# Fitting a nanobody to ADP-ribosylglycohydrolase

This site on ADP-ribosylglycohydrolase poses a mixed chemical problem. Greasy side chains lie beside exposed backbone, an aspartate and a histidine, so a binder must cover nonpolar surface without stranding polar groups away from water.

Target sequence: MKNKDCPICDKNMLYFERYPKMICHECVELATTKNGKSIKFYNIDHAGGFLSIVNDVKGKDHECFINNLKCYADEARFGGIVIQLSE

Starting nanobody: QVQLVESGGGVVQAGGSLRLSCAASGSNLDTLSWAWYRQAPGNVRRLVAAISRIVEKTNYEDSVRGRFTISRDNAENTVSLQMNSLKPEDTAIYYCNVYDLSAYGPGGPNSWGQGTQVTVSS

The predicted pose of the binder on its target:
Amino acid sequence: MKNKDCPICDKNMLYFERYPKMICHECVELATTKNGKSIKFYNIDHAGGFLSIVNDVKGKDHECFINNLKCYADEARFGGIVIQLSE
Amino acid sequence: QVQLVESGGGVVQAGGSLRLSCAASGSNLDTLSWAWYRQAPGNVRRLVAAISRIVEKTNYEDSVRGRFTISRDNAENTVSLQMNSLKPEDTAIYYCNVYDLSAYGPGGPNSWGQGTQVTVSS
Repeated sequence: MKNKDCPICDKNMLYFERYPKMICHECVELATTKNGKSIKFYNIDHAGGFLSIVNDVKGKDHECFINNLKCYADEARFGGIVIQLSE
Repeated sequence: QVQLVESGGGVVQAGGSLRLSCAASGSNLDTLSWAWYRQAPGNVRRLVAAISRIVEKTNYEDSVRGRFTISRDNAENTVSLQMNSLKPEDTAIYYCNVYDLSAYGPGGPNSWGQGTQVTVSS
């Protein structure tokens, strides 16, 4: 098992080779839109898929911000949600 | 963590009906997608039916569409699979599965029941 530091908060977290810039699950709770509104991400169902929700409104917004750092949320290759720090 | 308790499997004649039930307990039950999978001998486990609260949608494998009905009781945290017009090819171990649609990380957490045998005799 291999670990790394979260690129946002430096907390030790599990390393996933496919998602090298993945943020920790605690930083996910801080994710906002560009306008500062809280944003949450979900798979759609057992078949996968990607969904964002802002103020109970469903959307397909992949971009989010955590401590003013730009991040990209997406479904993982085999299910789940992953957020990575953008360049 | 979600724990699942399955019931309702058994032996039935072709053309008959059977109702499977799965009860969930634990936290974060509101964001679950529920599914029934089945595994026939020598085959991989395959999706039979799924229900998602977040998009209010059901999905069925083509071979069971119109014969099987998945339903959800949010108050009891249970999901059921009503299986009508059963055929010998429906014989399998049926597994209840939940998937947390809000879970973070690759692979998403899954919880599986232990499986219940359904045998359809001709």

Every structure and binding effect here comes from computation, with nothing measured at the bench. Numbering is sequential along each chain, not an antibody scheme. All mutations are in the nanobody, and each mutant is built from and compared with the current lead, initially the starting design.

## p.Tyr104Trp

Problem: Tyr104, in the binding loop CDR3, nestles among target Met22, Ile23, His25, Val28 and Ile81 through Ile83, hydrogen-bonding to the Ile23 and Ile83 backbones. Is p.Tyr104Trp favourable or unfavourable?

Solution: Strongly unfavourable for predicted binding. No reliable pose emerges, but the larger ring probably cannot reproduce tyrosine's fit and hydrogen bonds.

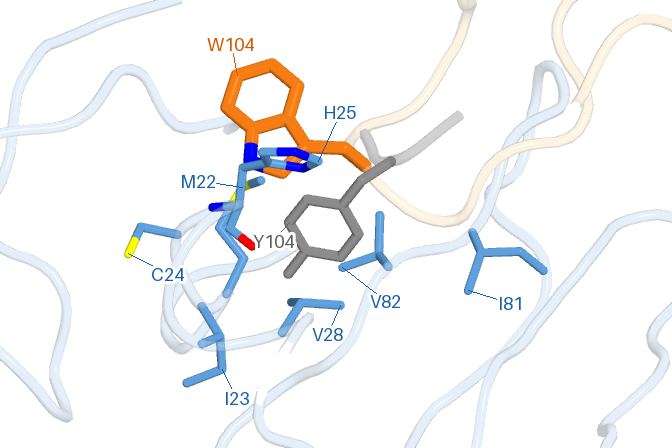
Close-up of p.Tyr104Trp, with the old side chain gray, the new one orange, and target residues including Met22, His25 and Ile81 blue. The close-ups each come from a single predicted structure, whose polar contacts are dashed; the text goes by what most predictions agree on, which may be fewer bonds.

## p.Leu101Phe

Problem: CDR3's Leu101 lies against target Asn43, Ile44 and Asp45, pairing backbones with Asn43. What's the verdict on p.Leu101Phe?

Solution: Unfavourable, with weaker computed binding. The geometry is uncertain, though a rigid ring may suit this surface less than leucine does.

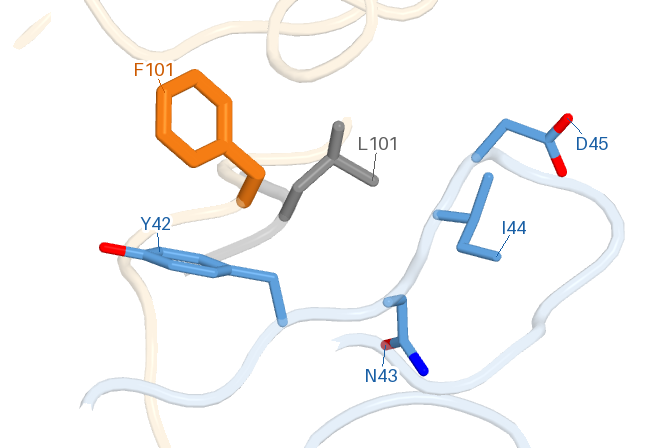
The p.Leu101Phe mutation beside target Tyr42 through Asp45.

## p.Trp34Phe

Problem: Trp34 in CDR1 only grazes target His46. Which way does p.Trp34Phe shift affinity?

Solution: Neither way; predicted affinity is about the same, and Trp34 stays. Phenylalanine also just brushes His46, so the interface probably gains and loses little.

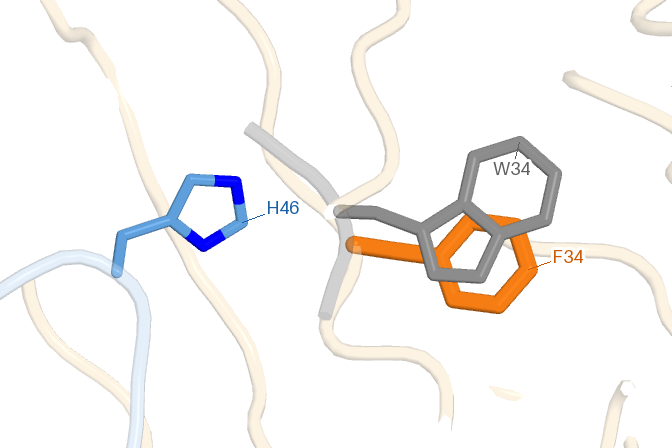
The p.Trp34Phe mutation near target His46.

## p.Gly105Arg

Problem: CDR3's Gly105 makes a backbone hydrogen bond with target Ile81. Does p.Gly105Arg leave binding intact?

Solution: No, it impairs modelled binding. The bond survives, but nanobody Pro106 trades target Met22 for Ala76, suggesting that the added bulk displaces the loop.

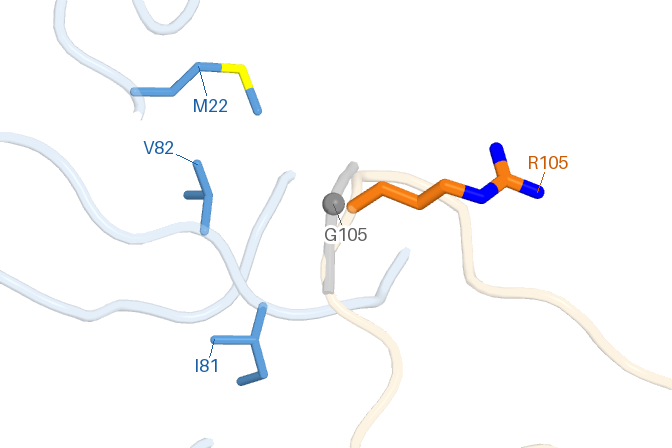
The p.Gly105Arg mutation with target Met22, Ile81 and Val82.

## p.Leu101Gly

Problem: The mutation p.Leu101Gly removes the CDR3 side chain covering target Asn43 through Asp45. What is expected relative to the current lead?

Solution: Binding is expected to weaken. The model offers no dependable pose; lost packing and a floppier loop are plausible causes.

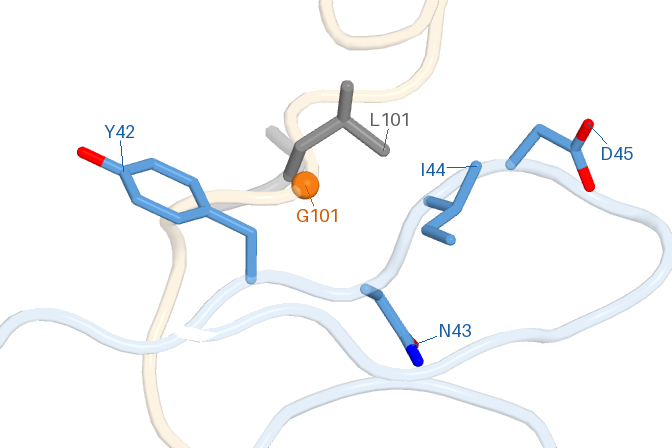
The p.Leu101Gly mutation beside target Tyr42 through Asp45.

## p.Ser33Tyr + p.Val98Ser + p.Tyr104Phe

Problem: CDR1's Ser33 hydrogen-bonds to target His46, which CDR3's Val98 skims, while Tyr104 bonds to the target's Ile23 and Ile83 backbones. Is this combination favourable or unfavourable?

Solution: Unfavourable for predicted binding, with no settled pose. Losing the hydroxyl at 104 or crowding His46 could contribute, but the effects cannot be separated.

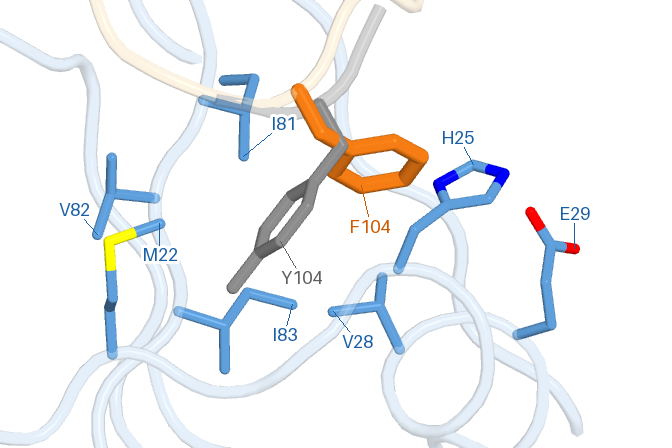
The p.Tyr104Phe mutation among target Met22, His25, Val28 and Ile83.

## p.Tyr99Arg

Problem: CDR3's Tyr99 touches target Asn43 and His46, hydrogen-bonding to Asn43 and the Gly80 backbone. What's the verdict on p.Tyr99Arg?

Solution: Favourable: predicted binding improves, making this the current lead. Arg99 keeps only the His46 packing, while nanobody Ser33 gains a bond to that histidine's backbone. A flexible side chain may let His46 seat better, though the contacts explain the gain only partly.

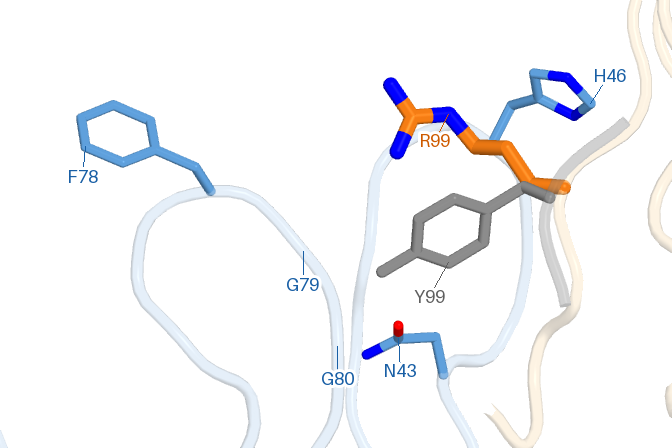
The p.Tyr99Arg mutation with target Asn43, His46 and Gly80.

## p.Tyr104Glu

Problem: CDR3's Tyr104 occupies the largely nonpolar pocket around target Met22, Val28 and Ile81. Which way does p.Tyr104Glu move affinity?

Solution: Sharply downward, the model predicts. No trustworthy pose results, but glutamate would presumably sacrifice ring packing and bury a charge among greasy neighbours.

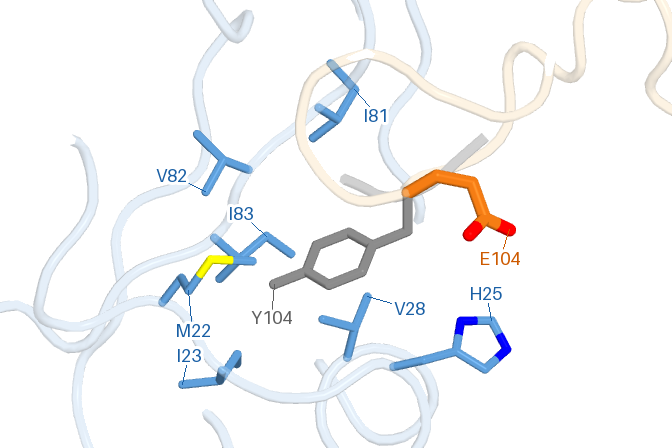
The p.Tyr104Glu mutation among target Met22, Val28 and Ile81.

## p.Arg53Ser

Problem: Arg53 in CDR2 has no lasting contact with the target. Does p.Arg53Ser leave binding intact?

Solution: Yes, and predicted binding improves, so Ser53 joins Arg99 in the current lead. Serine makes no lasting contact either, leaving the gain unexplained.

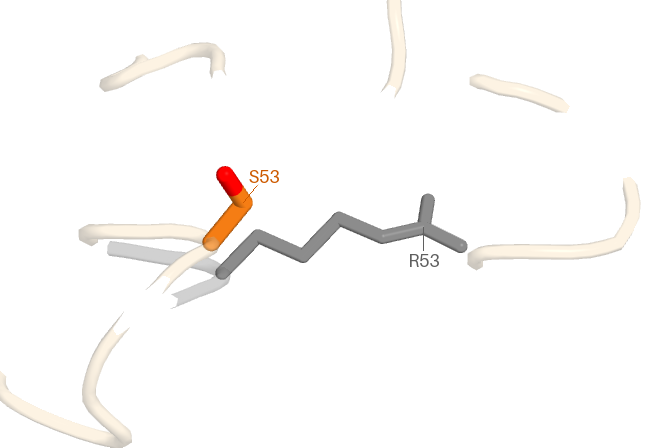
The p.Arg53Ser mutation, with no target residue close enough to draw.

## p.Ile54Arg + p.Ala103Ile + p.Gly105Ala

Problem: CDR2's Ile54 rests on target Tyr42, while CDR3's Ala103 and Gly105 pair backbones with target Ile81. How should this mutant compare with the current lead?

Solution: Binding is expected to be far weaker, and the pose is unresolved. Larger side chains may disturb the backbone pairing, or arginine may fit Tyr42 poorly.

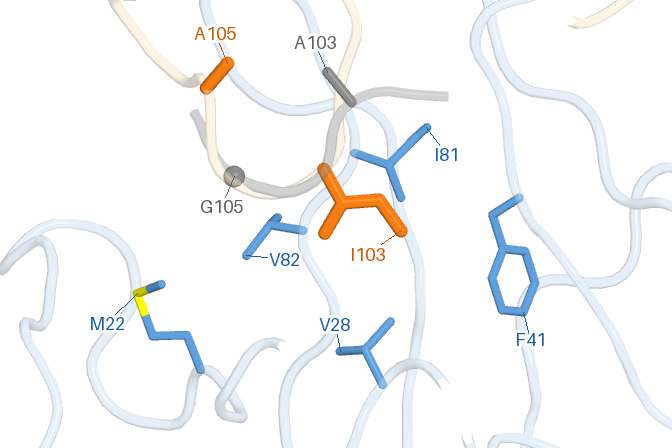
The p.Ala103Ile + p.Gly105Ala mutations near target Phe41, Ile81 and Val82.

## p.Ser52Glu + p.Tyr104Glu + p.Gly107Tyr

Problem: CDR2's Ser52 bonds to the target's Ile44 backbone beside Asp45. In CDR3, Tyr104 fills its pocket and Gly107 pairs backbones with target Gly79. Is replacing all three favourable or unfavourable?

Solution: Strongly unfavourable for computed binding, with no reliable pose. On its own, p.Tyr104Glu already causes a large drop, so this says little about its companions.

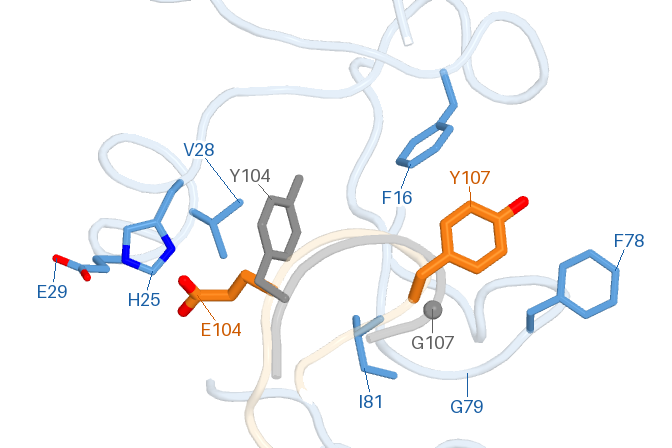
The p.Tyr104Glu + p.Gly107Tyr mutations with target Phe16, His25, Gly79 and Ile81.

## p.Val55Met + p.Tyr104Phe + p.Gly105Tyr

Problem: CDR2's Val55 touches target Ile44 and Lys58, while CDR3's Tyr104 and Gly105 engage the pocket and target Ile81. What's the verdict on this trio?

Solution: Unfavourable, with much weaker predicted binding. Met55 adds target Leu51 and Tyr105 reaches target Phe16, Tyr19 and Ala76. However, Phe104 loses tyrosine's hydrogen bonds and much of its packing, and nanobody Pro106 leaves target Tyr19 and Met22. The new contacts apparently cannot repay those losses.

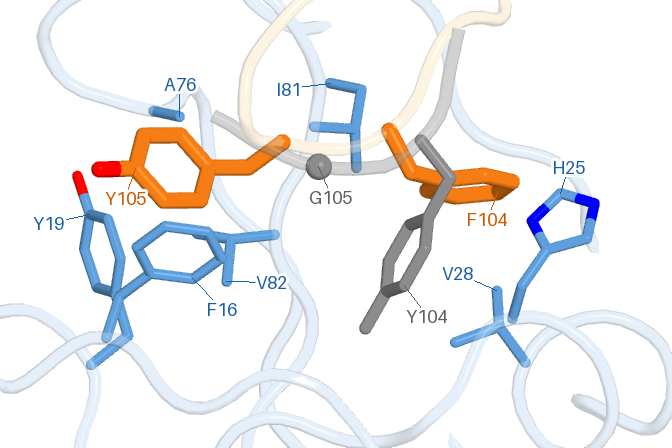
The p.Tyr104Phe + p.Gly105Tyr mutations among target Phe16, Tyr19, His25 and Ile81.

## p.Ser102Ala + p.Gly108Pro + p.Asn110His

Problem: In CDR3, Ser102 touches target Tyr42, while Gly108 and Asn110 have no stable partners. Which way do these mutations shift affinity?

Solution: Upward; predicted affinity rises, and all three enter the current lead. Ala102 keeps Tyr42, Pro108 settles against target Gly79 and Gly80, His110 grazes target His46, and nanobody Arg99 gains a bond to the His46 backbone. Proline may add both packing and rigidity, but its contribution is not isolated.

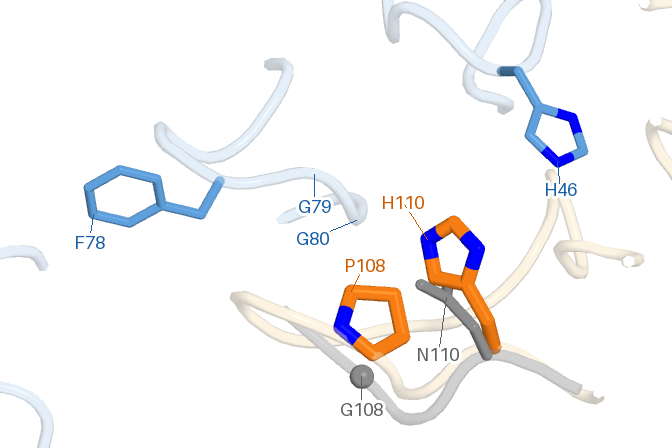
The p.Gly108Pro + p.Asn110His mutations with target His46, Gly79 and Gly80.

## p.Asn97Lys + p.Leu101Val + p.Pro106Trp

Problem: In CDR3, Asn97 hydrogen-bonds to target His46, Leu101 covers target Asn43 through Asp45, and Pro106 meets target Phe16, Tyr19 and Met22. Does binding survive these mutations intact?

Solution: No, modelled binding suffers badly. Val101 loses target Ile44, and Trp106 swaps target Met22 for Arg77 and Phe78. Nanobody Lys97 and Tyr37 bond to His46, but Ser33 loses hold of it. Several anchors seem disturbed at once.

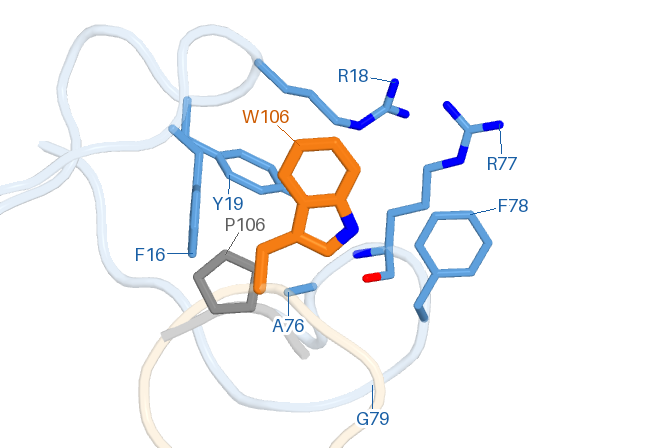
The p.Pro106Trp mutation near target Phe16, Tyr19, Arg77 and Phe78.

## p.Gly107Leu

Problem: CDR3's Gly107 makes a backbone hydrogen bond with target Gly79. What is expected of p.Gly107Leu against the current lead?

Solution: Binding is predicted to be impaired. Leucine reaches target Phe16, but the Gly79 bond disappears, perhaps because it needs a backbone shape that glycine adopts easily.

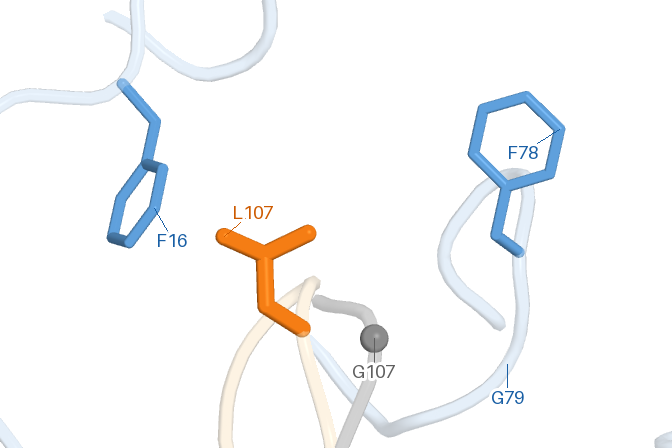
The p.Gly107Leu mutation beside target Phe16, Phe78 and Gly79.

## p.Ser52Thr

Problem: CDR2's Ser52 touches target Asp45 and bonds to the Ile44 backbone. Is p.Ser52Thr favourable or unfavourable?

Solution: Unfavourable for computed binding. Threonine still touches Asp45 but loses the hydrogen bond, and nanobody Ser33 and Lys57 lose their packing against Asp45. The extra methyl probably crowds a tight spot.

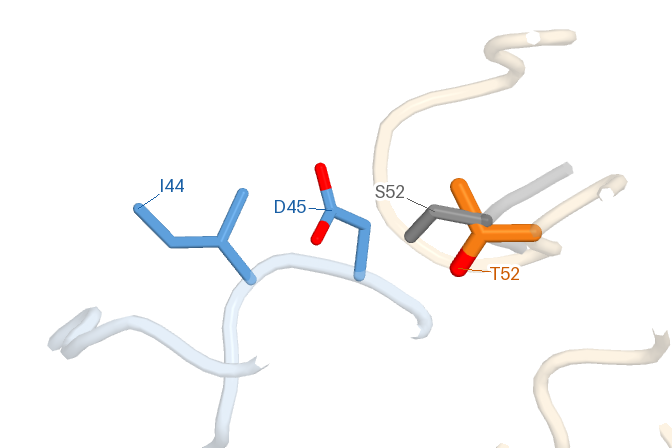
The p.Ser52Thr mutation with target Ile44 and Asp45.

## p.Ala102Ser

Problem: CDR3's Ala102 leans on target Tyr42. What's the verdict on the reversion p.Ala102Ser?

Solution: Neutral. Predicted binding is essentially unchanged, and Ala102 stays. Serine makes the same contact, suggesting that the earlier gain comes from Pro108, His110 or both.

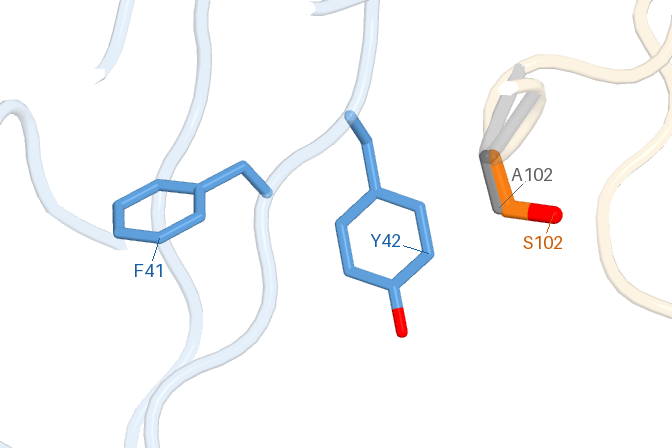
The p.Ala102Ser mutation beside target Phe41 and Tyr42.

## p.Leu101Pro

Problem: CDR3's Leu101 spans target Asn43 through Asp45. In which direction does p.Leu101Pro push affinity?

Solution: Downward; predicted affinity drops steeply. Proline keeps the backbone bond to Asn43 but shifts its packing to target Tyr42, and nanobody Ser33 loses its bonds to target His46. The constrained ring probably distorts the surrounding fit.

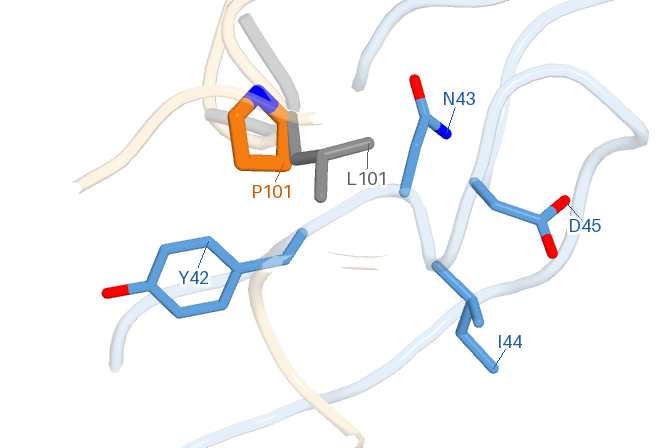
The p.Leu101Pro mutation beside target Tyr42 through Asp45.

## The resulting design

The best design carries p.Arg53Ser + p.Tyr99Arg + p.Ser102Ala + p.Gly108Pro + p.Asn110His. Its predicted binding is far better than the starting nanobody's, and its interface is modelled with confidence.

Final sequence: QVQLVESGGGVVQAGGSLRLSCAASGSNLDTLSWAWYRQAPGNVRRLVAAISSIVEKTNYEDSVRGRFTISRDNAENTVSLQMNSLKPEDTAIYYCNVRDLAAYGPGPPHSWGQGTQVTVSS

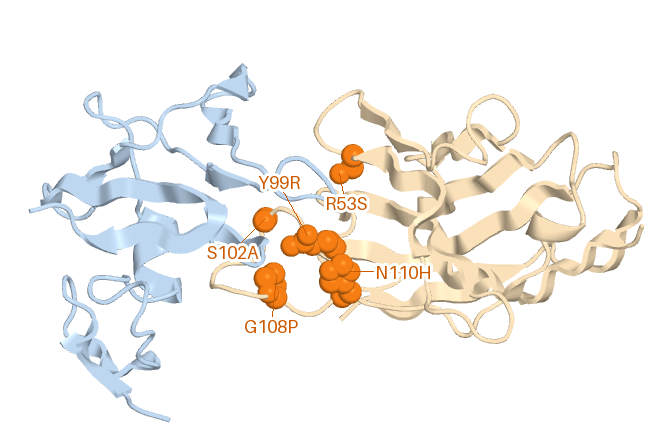
The final complex, with the target pale blue, the nanobody pale orange, and side chains that differ from the start as orange spheres.

## What this target wants

The predictions favour a CDR3 anchored by Tyr104, whose ring fills a nonpolar pocket while the residue hydrogen-bonds to target backbone. Leu101 provides another anchor, outperforming phenylalanine, glycine and proline. Small residues at nanobody positions 103, 105 and 107 pair with the target's Ile81 and Gly79 backbones, while Pro106 and Pro108 supply compact packing.

Around the target's Ile44 to His46 loop, the preferred nanobody keeps small polar side chains at Ser33, Ser52 and Asn97. Its Arg99 lies against target His46, and its Lys57 forms a salt bridge with target Asp45. Serine also beats arginine at nanobody position 53, for no evident reason.

The predictions argue against charge or a larger ring at 104, bulk at 105 or 107, and even an extra methyl at 52. Here, added contact surface tends not to pay when it unseats the existing anchors.